Interviewer: The target is a YCII domain-containing protein from a Rubrivivax species: MKEFILFMYNDALNAEAANDGEKWDNYFSNLHATGRFDGGSFIGLGLKFQKGQADQMSETDMDGIIRVRAESMAEAKVFLIGNPTYEAGGTVEIRELPRDE

The starting binder is a nanobody: QVQLQESGGGLVQAGGSLRLSCAASGNTSSIVIVGWYRQAPGKEREFVAGIQGDLPVYADSVKGRFTISRDNAKNTVYLQMNSLKPEDTAVYYCAARVRERFGRYWGQGTQVTVSS

Predicted complex (target, then binder):
Amino acid sequence: MKEFILFMYNDALNAEAANDGEKWDNYFSNLHATGRFDGGSFIGLGLKFQKGQADQMSETDMDGIIRVRAESMAEAKVFLIGNPTYEAGGTVEIRELPRDE
Amino acid sequence: QVQLQESGGGLVQAGGSLRLSCAASGNTSSIVIVGWYRQAPGKEREFVAGIQGDLPVYADSVKGRFTISRDNAKNTVYLQMNSLKPEDTAVYYCAARVRERFGRYWGQGTQVTVSS
């Protein structure tokens, strides 16, 4: 079983739906029930650092992350169902987190 | 649960200054981040400045000219905009992130117009 990370962006067309706490509570409740949820966090403000360069603001529109286990990318896509960002027309990016162990 | 109201926009000459205010109401104790965003005609909304606790963060295009600050007693965040340029012309939106929630609560926006 592989690990995937979902990145939620703040570009939803329906901001009220994307921010709906009850929808998020239901989504996480369903994630927990699958036994495949590995944790998540919202993402705050940040700075970027590069040797020899002035500090820069992180300009990402990324709101948070969710980690899940699935057999494939196709199976990982199932976690878009009921995801409030996705259902509200926002962007959810899925990437595999390669595992050595 | 959180409502935001912007004020302080208007028309100003290049080189001038404006101070925007973002007043929060409702469940304000849950707010962890307040940010300012702007959208010029025909462009995507872009981040301008934000504050989390006492950490201010600025977009490169406004760094050194804009200052974000917070008055917790008034539940208000300010954006002091100095040395304004025509390219700063946009609708400015205040946004808040609340504890343990994804997404943002948005204000209605306030127009800033900088004339040459």
């Amino acid at each position: 079983m592989k690990e995937f990370i979902l990145f939620m962006y703040n570009d939803a067309l329906n901001a009220e739906a994307a921010n709906d706490g009850e929808k998020w509570d239901n989504y996480f409740s369903n994630l927990h029930a699958t036994g495949r949820f590995d944790g998540g966090s919202f993402i705050g403000l940040g700075l970027k650092f590069q040797k020899g360069q002035a500090d820069q603001m992180s300009e990402t529109d990324m709101d948070g992350i969710i980690r899940v286990r699935a057999e494939s990318m196709a199976e990982a896509k199932v976690f878009l169902i009921g995801n409030p960002t996705y259902e509200a027309g926002g962007t959810v990016e899925i990437r595999e987190l390669p595992r050595d162990e | 649960q959180v409502q935001l109201q912007e004020s302080g926009g208007g028309l100003v000459q290049a080189g001038g200054s404006l101070r925007l205010s973002c007043a929060a109401s409702g469940n304000t104790s849950s707010i962890v981040i307040v940010g300012w965003y702007r959208q010029a005609p025909g462009k995507e909304r872009e981040f301008v400045a934000g504050i989390q606790g006492d950490l201010p963060v600025y977009a490169d295009s406004v760094k050194g000219r804009f200052t974000i600050s917070r008055d917790n007693a008034k539940n208000t965040v300010y954006l002091q905009m100095n040395s304004l340029k025509p390219e700063d012309t946009a609708v400015y939106y205040c946004a808040a992130r609340v504890r343990e929630r994804f997404g943002r609560y948005w204000g209605q926006g306030t127009q800033v117009t900088v004339s040459s």

How does it sit?

Designer: The structures and binding effects here are all inferred by computation, not observed. Numbering runs sequentially along each chain, not by an antibody scheme. In CDR3, Phe102 lies among the target's Trp24, Phe28 and Phe42, while Arg97 and Arg104 form salt bridges with its Asp63. CDR1 rests on the target's Phe42, and CDR2 and framework Phe47 cover its Leu45 and Met57.

Interviewer: Each step is compared with the best design so far, the template. Would p.Phe102Leu with p.Arg104Gln bind better or worse?

Designer: Worse, by prediction. The variant cannot be placed reliably. These CDR3 swaps remove an aromatic ring and a charge that pairs with the target's Asp63, and either loss could matter.

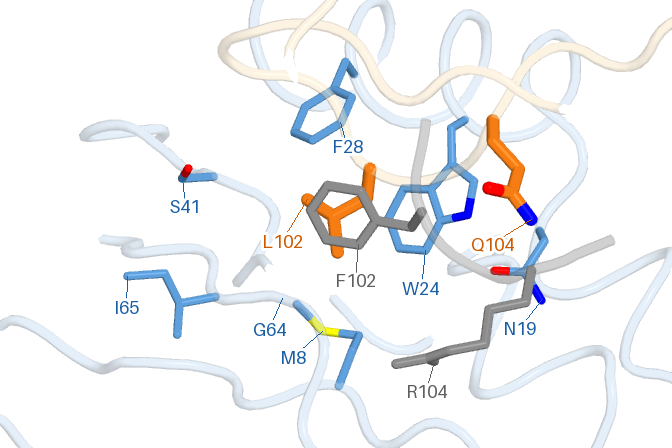
Swaps p.Phe102Leu and p.Arg104Gln near target Asn19, Trp24 and Phe28, with old side chains gray, new ones orange and target residues blue. Each close-up shows one of several predicted models, with close polar atoms joined by dashes; the text counts only contacts that most of the models share.

Interviewer: Is the binder improved by p.Tyr58Phe, p.Arg97Tyr and p.Phe102Ile?

Designer: It appears not; predicted binding worsens, and the pose is uncertain. Tyr58 in CDR2 only grazes the target's Met57. Likelier causes are losing the Phe102 ring, or losing Arg97, which bonds to the target's Asp63 and Ile43 backbone.

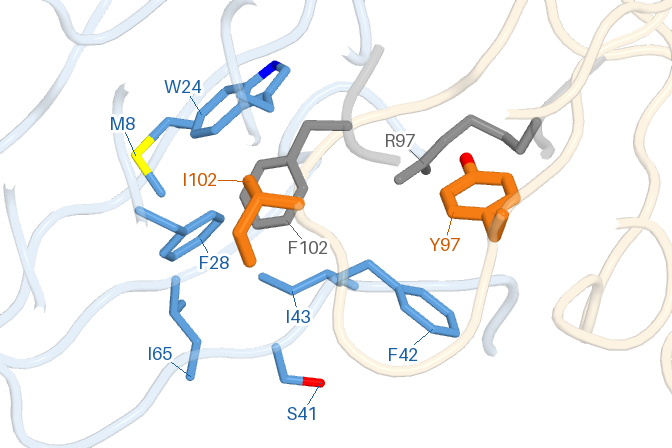
Swaps p.Phe102Ile and p.Arg97Tyr near target Trp24, Phe42 and Ile43.

Interviewer: Do p.Ala59Val and p.Arg101Lys make it less effective?

Designer: No, more effective in the model, so this becomes the template. In CDR3, Arg101 lies against the target's Gly21, whereas lysine forms a salt bridge with its Asp25. Position 59 in CDR2 skims the target's Met57 either way, and the binder's Leu55 gains contact with target Leu47. The bridge plausibly helps, though neither swap is tested alone.

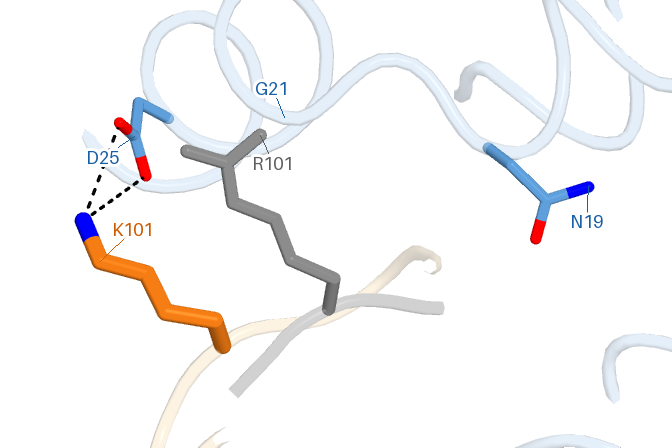
Swap p.Arg101Lys with target Asn19, Gly21 and Asp25.

Interviewer: Does p.Ile51Gly represent an improvement?

Designer: No, a large predicted regression, with no dependable pose. Ile51 hardly meets the target's Leu45, so contacts don't explain it. Its side chain may support the shape of CDR2.

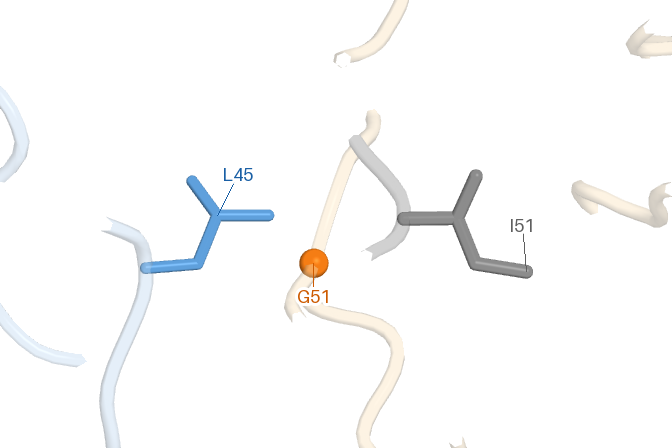
Swap p.Ile51Gly near target Leu45, with the variant laid onto the earlier design's pose.

Interviewer: Would p.Ile33Val bind better or worse?

Designer: Neither; the prediction is about the same, and the template stays. The shorter CDR1 side chain loses the target's Gly44 but keeps its Phe42 and Leu45, which seems sufficient. The binder's Trp106 also picks up target Asn19.

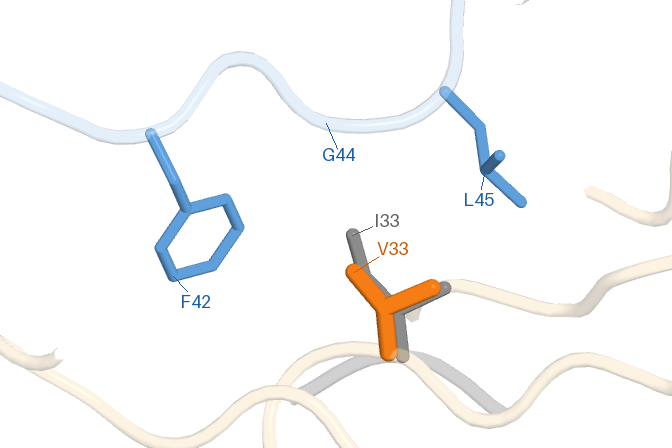
Swap p.Ile33Val with target Phe42, Gly44 and Leu45.

Interviewer: Do p.Leu55Met and p.Phe102Gly improve it?

Designer: Apparently not; modelled binding worsens sharply, and no clear pose emerges. Methionine keeps CDR2 hydrophobic beside the target's Leu47, but glycine leaves nothing to fill the space by its Trp24 and Phe28, the likelier problem.

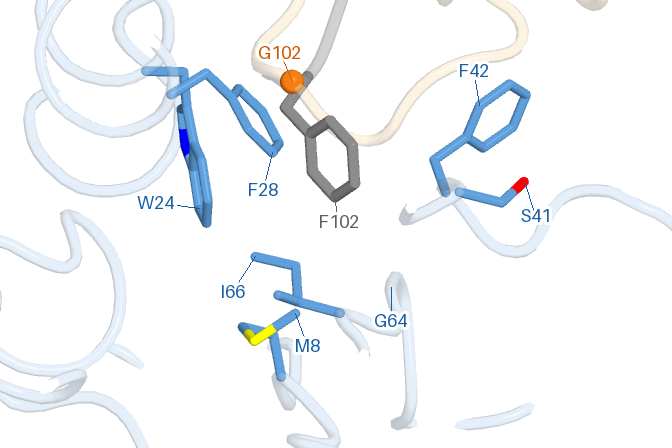
Swap p.Phe102Gly near target Trp24, Phe28 and Phe42.

Interviewer: Is it less effective with p.Ile51Pro, p.Lys101Tyr and p.Phe102Lys?

Designer: Yes, predicted to be far less effective, with its placement unresolved. Proline may distort CDR2, tyrosine cannot keep the salt bridge to the target's Asp25, and lysine puts a charge where a ring meets hydrophobic surface. Their effects can't be separated.

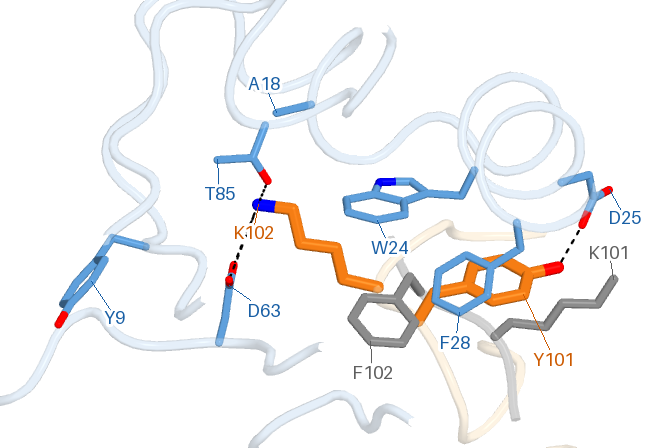
Swaps p.Phe102Lys and p.Lys101Tyr near target Trp24, Asp25 and Phe28.

Interviewer: Are p.Pro56Leu, p.Glu100Asp and p.Phe102Trp an improvement?

Designer: Yes, a predicted improvement, and all carry forward. Tryptophan keeps the target's Trp24, Phe28 and Phe42 and extends to its Met8, Ile65 and Ile66, suggesting that it fills the pocket better. Position 56 in CDR2 makes no lasting contact either way, and position 100 in CDR3 still just brushes target Phe42, though both could act indirectly.

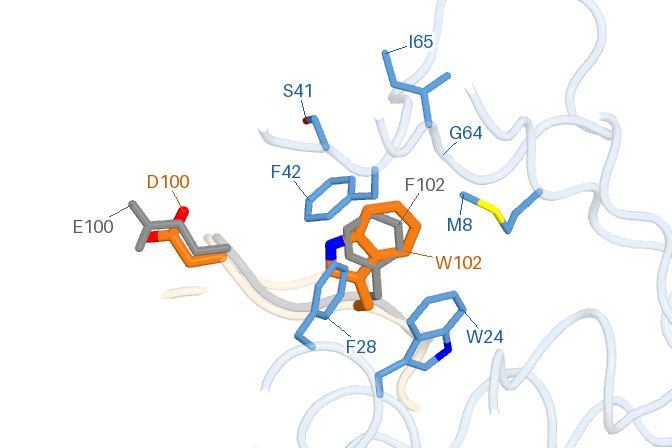
Swaps p.Phe102Trp and p.Glu100Asp with target Met8, Trp24, Phe28, Phe42 and Ile65.

Interviewer: Better or worse with p.Gly50Ala, p.Tyr58Phe and p.Arg104Glu?

Designer: Far worse, as computed, and the pose is unreliable. The CDR2 positions are marginal to the interface. Arg104, however, pairs with the target's Asp63, which would probably repel a glutamate.

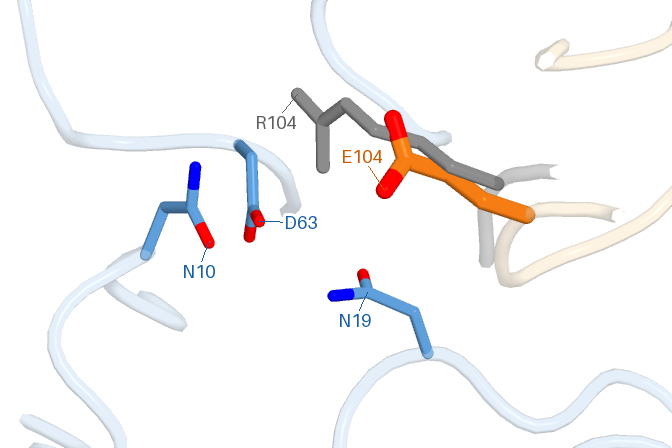
Swap p.Arg104Glu near target Asn10, Asn19 and Asp63.

Interviewer: Is the binder improved by p.Leu55Phe and p.Tyr58Phe?

Designer: It seems not; predicted binding falls. Phe55 retains the target's Leu45 and Leu47 and adds its Gly46, while position 58 still grazes its Met57. The contacts don't explain the decline; touching more surface need not mean fitting better.

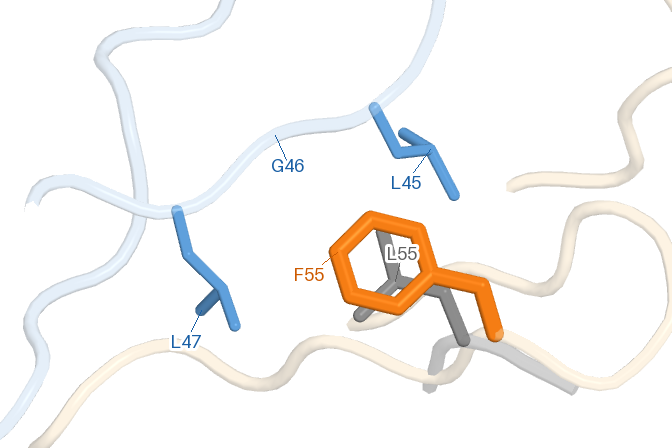
Swap p.Leu55Phe with target Leu45, Gly46 and Leu47.

Interviewer: Do p.Leu55Asn and p.Gly103Ser make it less effective?

Designer: Yes, much less, by prediction. Asn55 trades hydrophobic contact with the target's Leu45 and Leu47 for a hydrogen bond to the Leu45 backbone, perhaps a poor bargain on a greasy patch. In CDR3, Gly103 skims the target's Asn19 and Trp24, while serine settles against Asn19. Either swap could contribute.

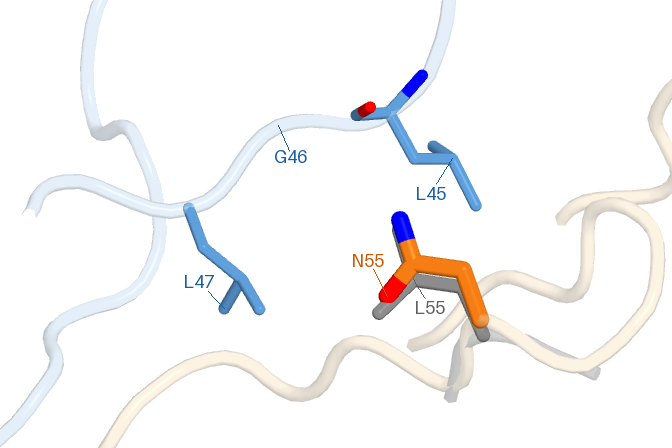
Swap p.Leu55Asn with target Leu45, Gly46 and Leu47.

Interviewer: Do p.Gln52Met, p.Val57Tyr and p.Trp102His represent an improvement?

Designer: No, a steep modelled regression, without a trustworthy pose. In CDR2, methionine cannot replace Gln52's hydrogen bond to the target's Leu45 backbone, and tyrosine may crowd its Leu45 and Met57. Histidine is smaller and more polar than the tryptophan it replaces in the pocket.

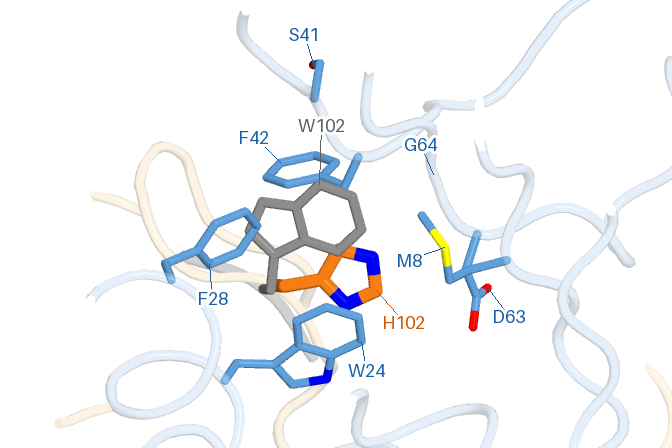
Swap p.Trp102His near target Trp24, Phe28 and Phe42, with the variant laid onto the earlier design's pose.

Interviewer: Would p.Ile33Tyr with p.Gln52Leu bind better or worse?

Designer: Far worse, the model suggests, and it finds no firm placement. Tyrosine may be too bulky where Ile33 meets the target's Phe42 and Leu45, and leucine gives up Gln52's hydrogen bond to the target backbone.

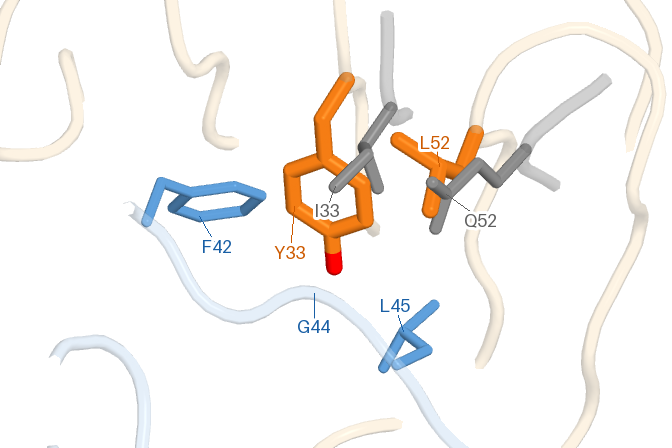
Swaps p.Ile33Tyr and p.Gln52Leu near target Phe42, Gly44 and Leu45.

Interviewer: Is it improved by p.Trp102Leu alone?

Designer: It appears not; expected binding drops sharply. Leucine keeps the target's Trp24 and Phe42 but loses the rest of the pocket, including Met8, Phe28 and Ile66. New contacts from the binder's Val59 and Arg97 don't compensate. This isolates position 102, and suggests that being hydrophobic isn't enough without a large ring.

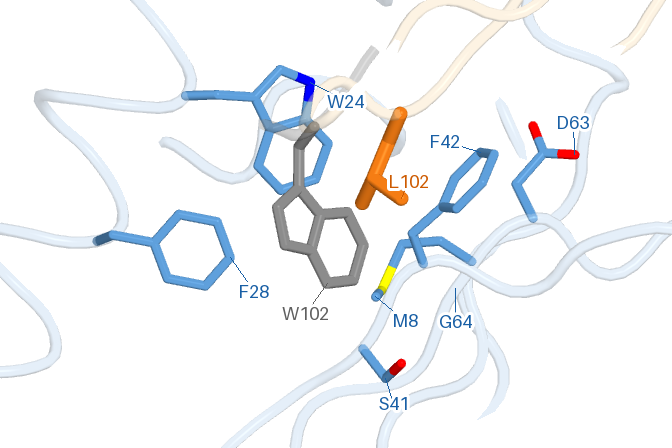
Swap p.Trp102Leu with target Met8, Trp24, Phe28 and Phe42.

Interviewer: Is it less effective with p.Ile51Ser, p.Tyr58His and p.Arg104Tyr?

Designer: Yes, less effective in the prediction. The CDR2 positions remain peripheral. Tyr104 still touches the target's Asn19, but Arg104's backbone hydrogen bond to it goes, as does the salt bridge to target Asp63. Arg97 loses its bridge too, so the arginines may work together.

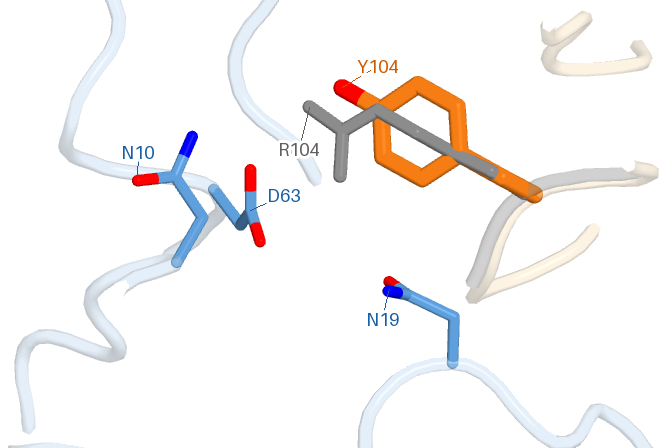
Swap p.Arg104Tyr with target Asn10, Asn19 and Asp63.

Interviewer: Does p.Gly103Asn represent an improvement?

Designer: Yes, a large predicted improvement, and it becomes the template. Where glycine only skims the surface, asparagine rests against the target's Asn19 and Gly21, the latter a contact serine doesn't make. Trp102 also gains a hydrogen bond to target Asp63, and Val59 closes on target Met57. The swap may seat CDR3 more snugly.

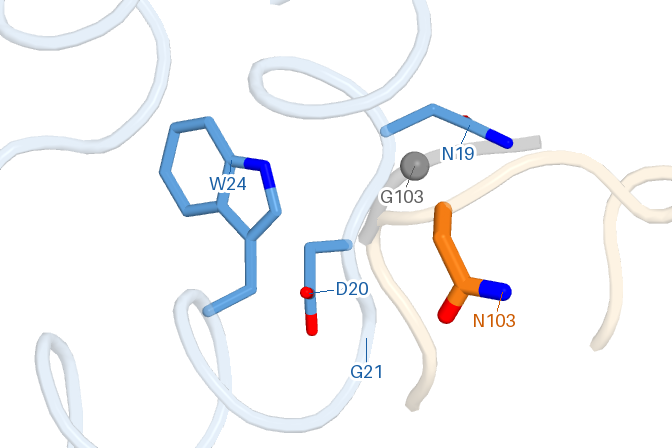
Swap p.Gly103Asn with target Asn19, Asp20, Gly21 and Trp24.

Interviewer: Which design is best overall?

Designer: That one, predicted to bind far better than the start, with a confidently modelled interface. It carries p.Pro56Leu, p.Ala59Val, p.Glu100Asp, p.Arg101Lys, p.Phe102Trp and p.Gly103Asn: QVQLQESGGGLVQAGGSLRLSCAASGNTSSIVIVGWYRQAPGKEREFVAGIQGDLLVYVDSVKGRFTISRDNAKNTVYLQMNSLKPEDTAVYYCAARVRDKWNRYWGQGTQVTVSS

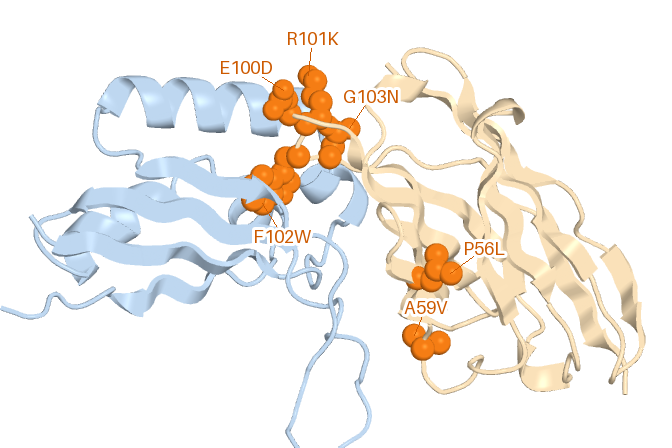
The final complex, with the target pale blue, the binder pale orange and side chains that differ from the start as orange spheres.

Interviewer: What does this target want from a binder?

Designer: The predictions favor a large aromatic at binder position 102, ideally tryptophan, filling the target's pocket around Trp24, Phe28 and Phe42. Beside it they favor asparagine at 103 and positive charges: Arg97 and Arg104 for target Asp63, and Lys101 for target Asp25.

Along the target's Phe42, Leu45, Leu47 and Met57, they favor modest hydrophobic side chains on the binder: isoleucine or valine at 33, Leu55 and Val57, with Gln52 bonding to the target backbone. They disfavor shrinking 102 or putting glycine at 51. Less certainly, since these swaps come in combinations, they disfavor replacing either arginine, making 55 polar, or adding bulky rings at 33, 55 or 57.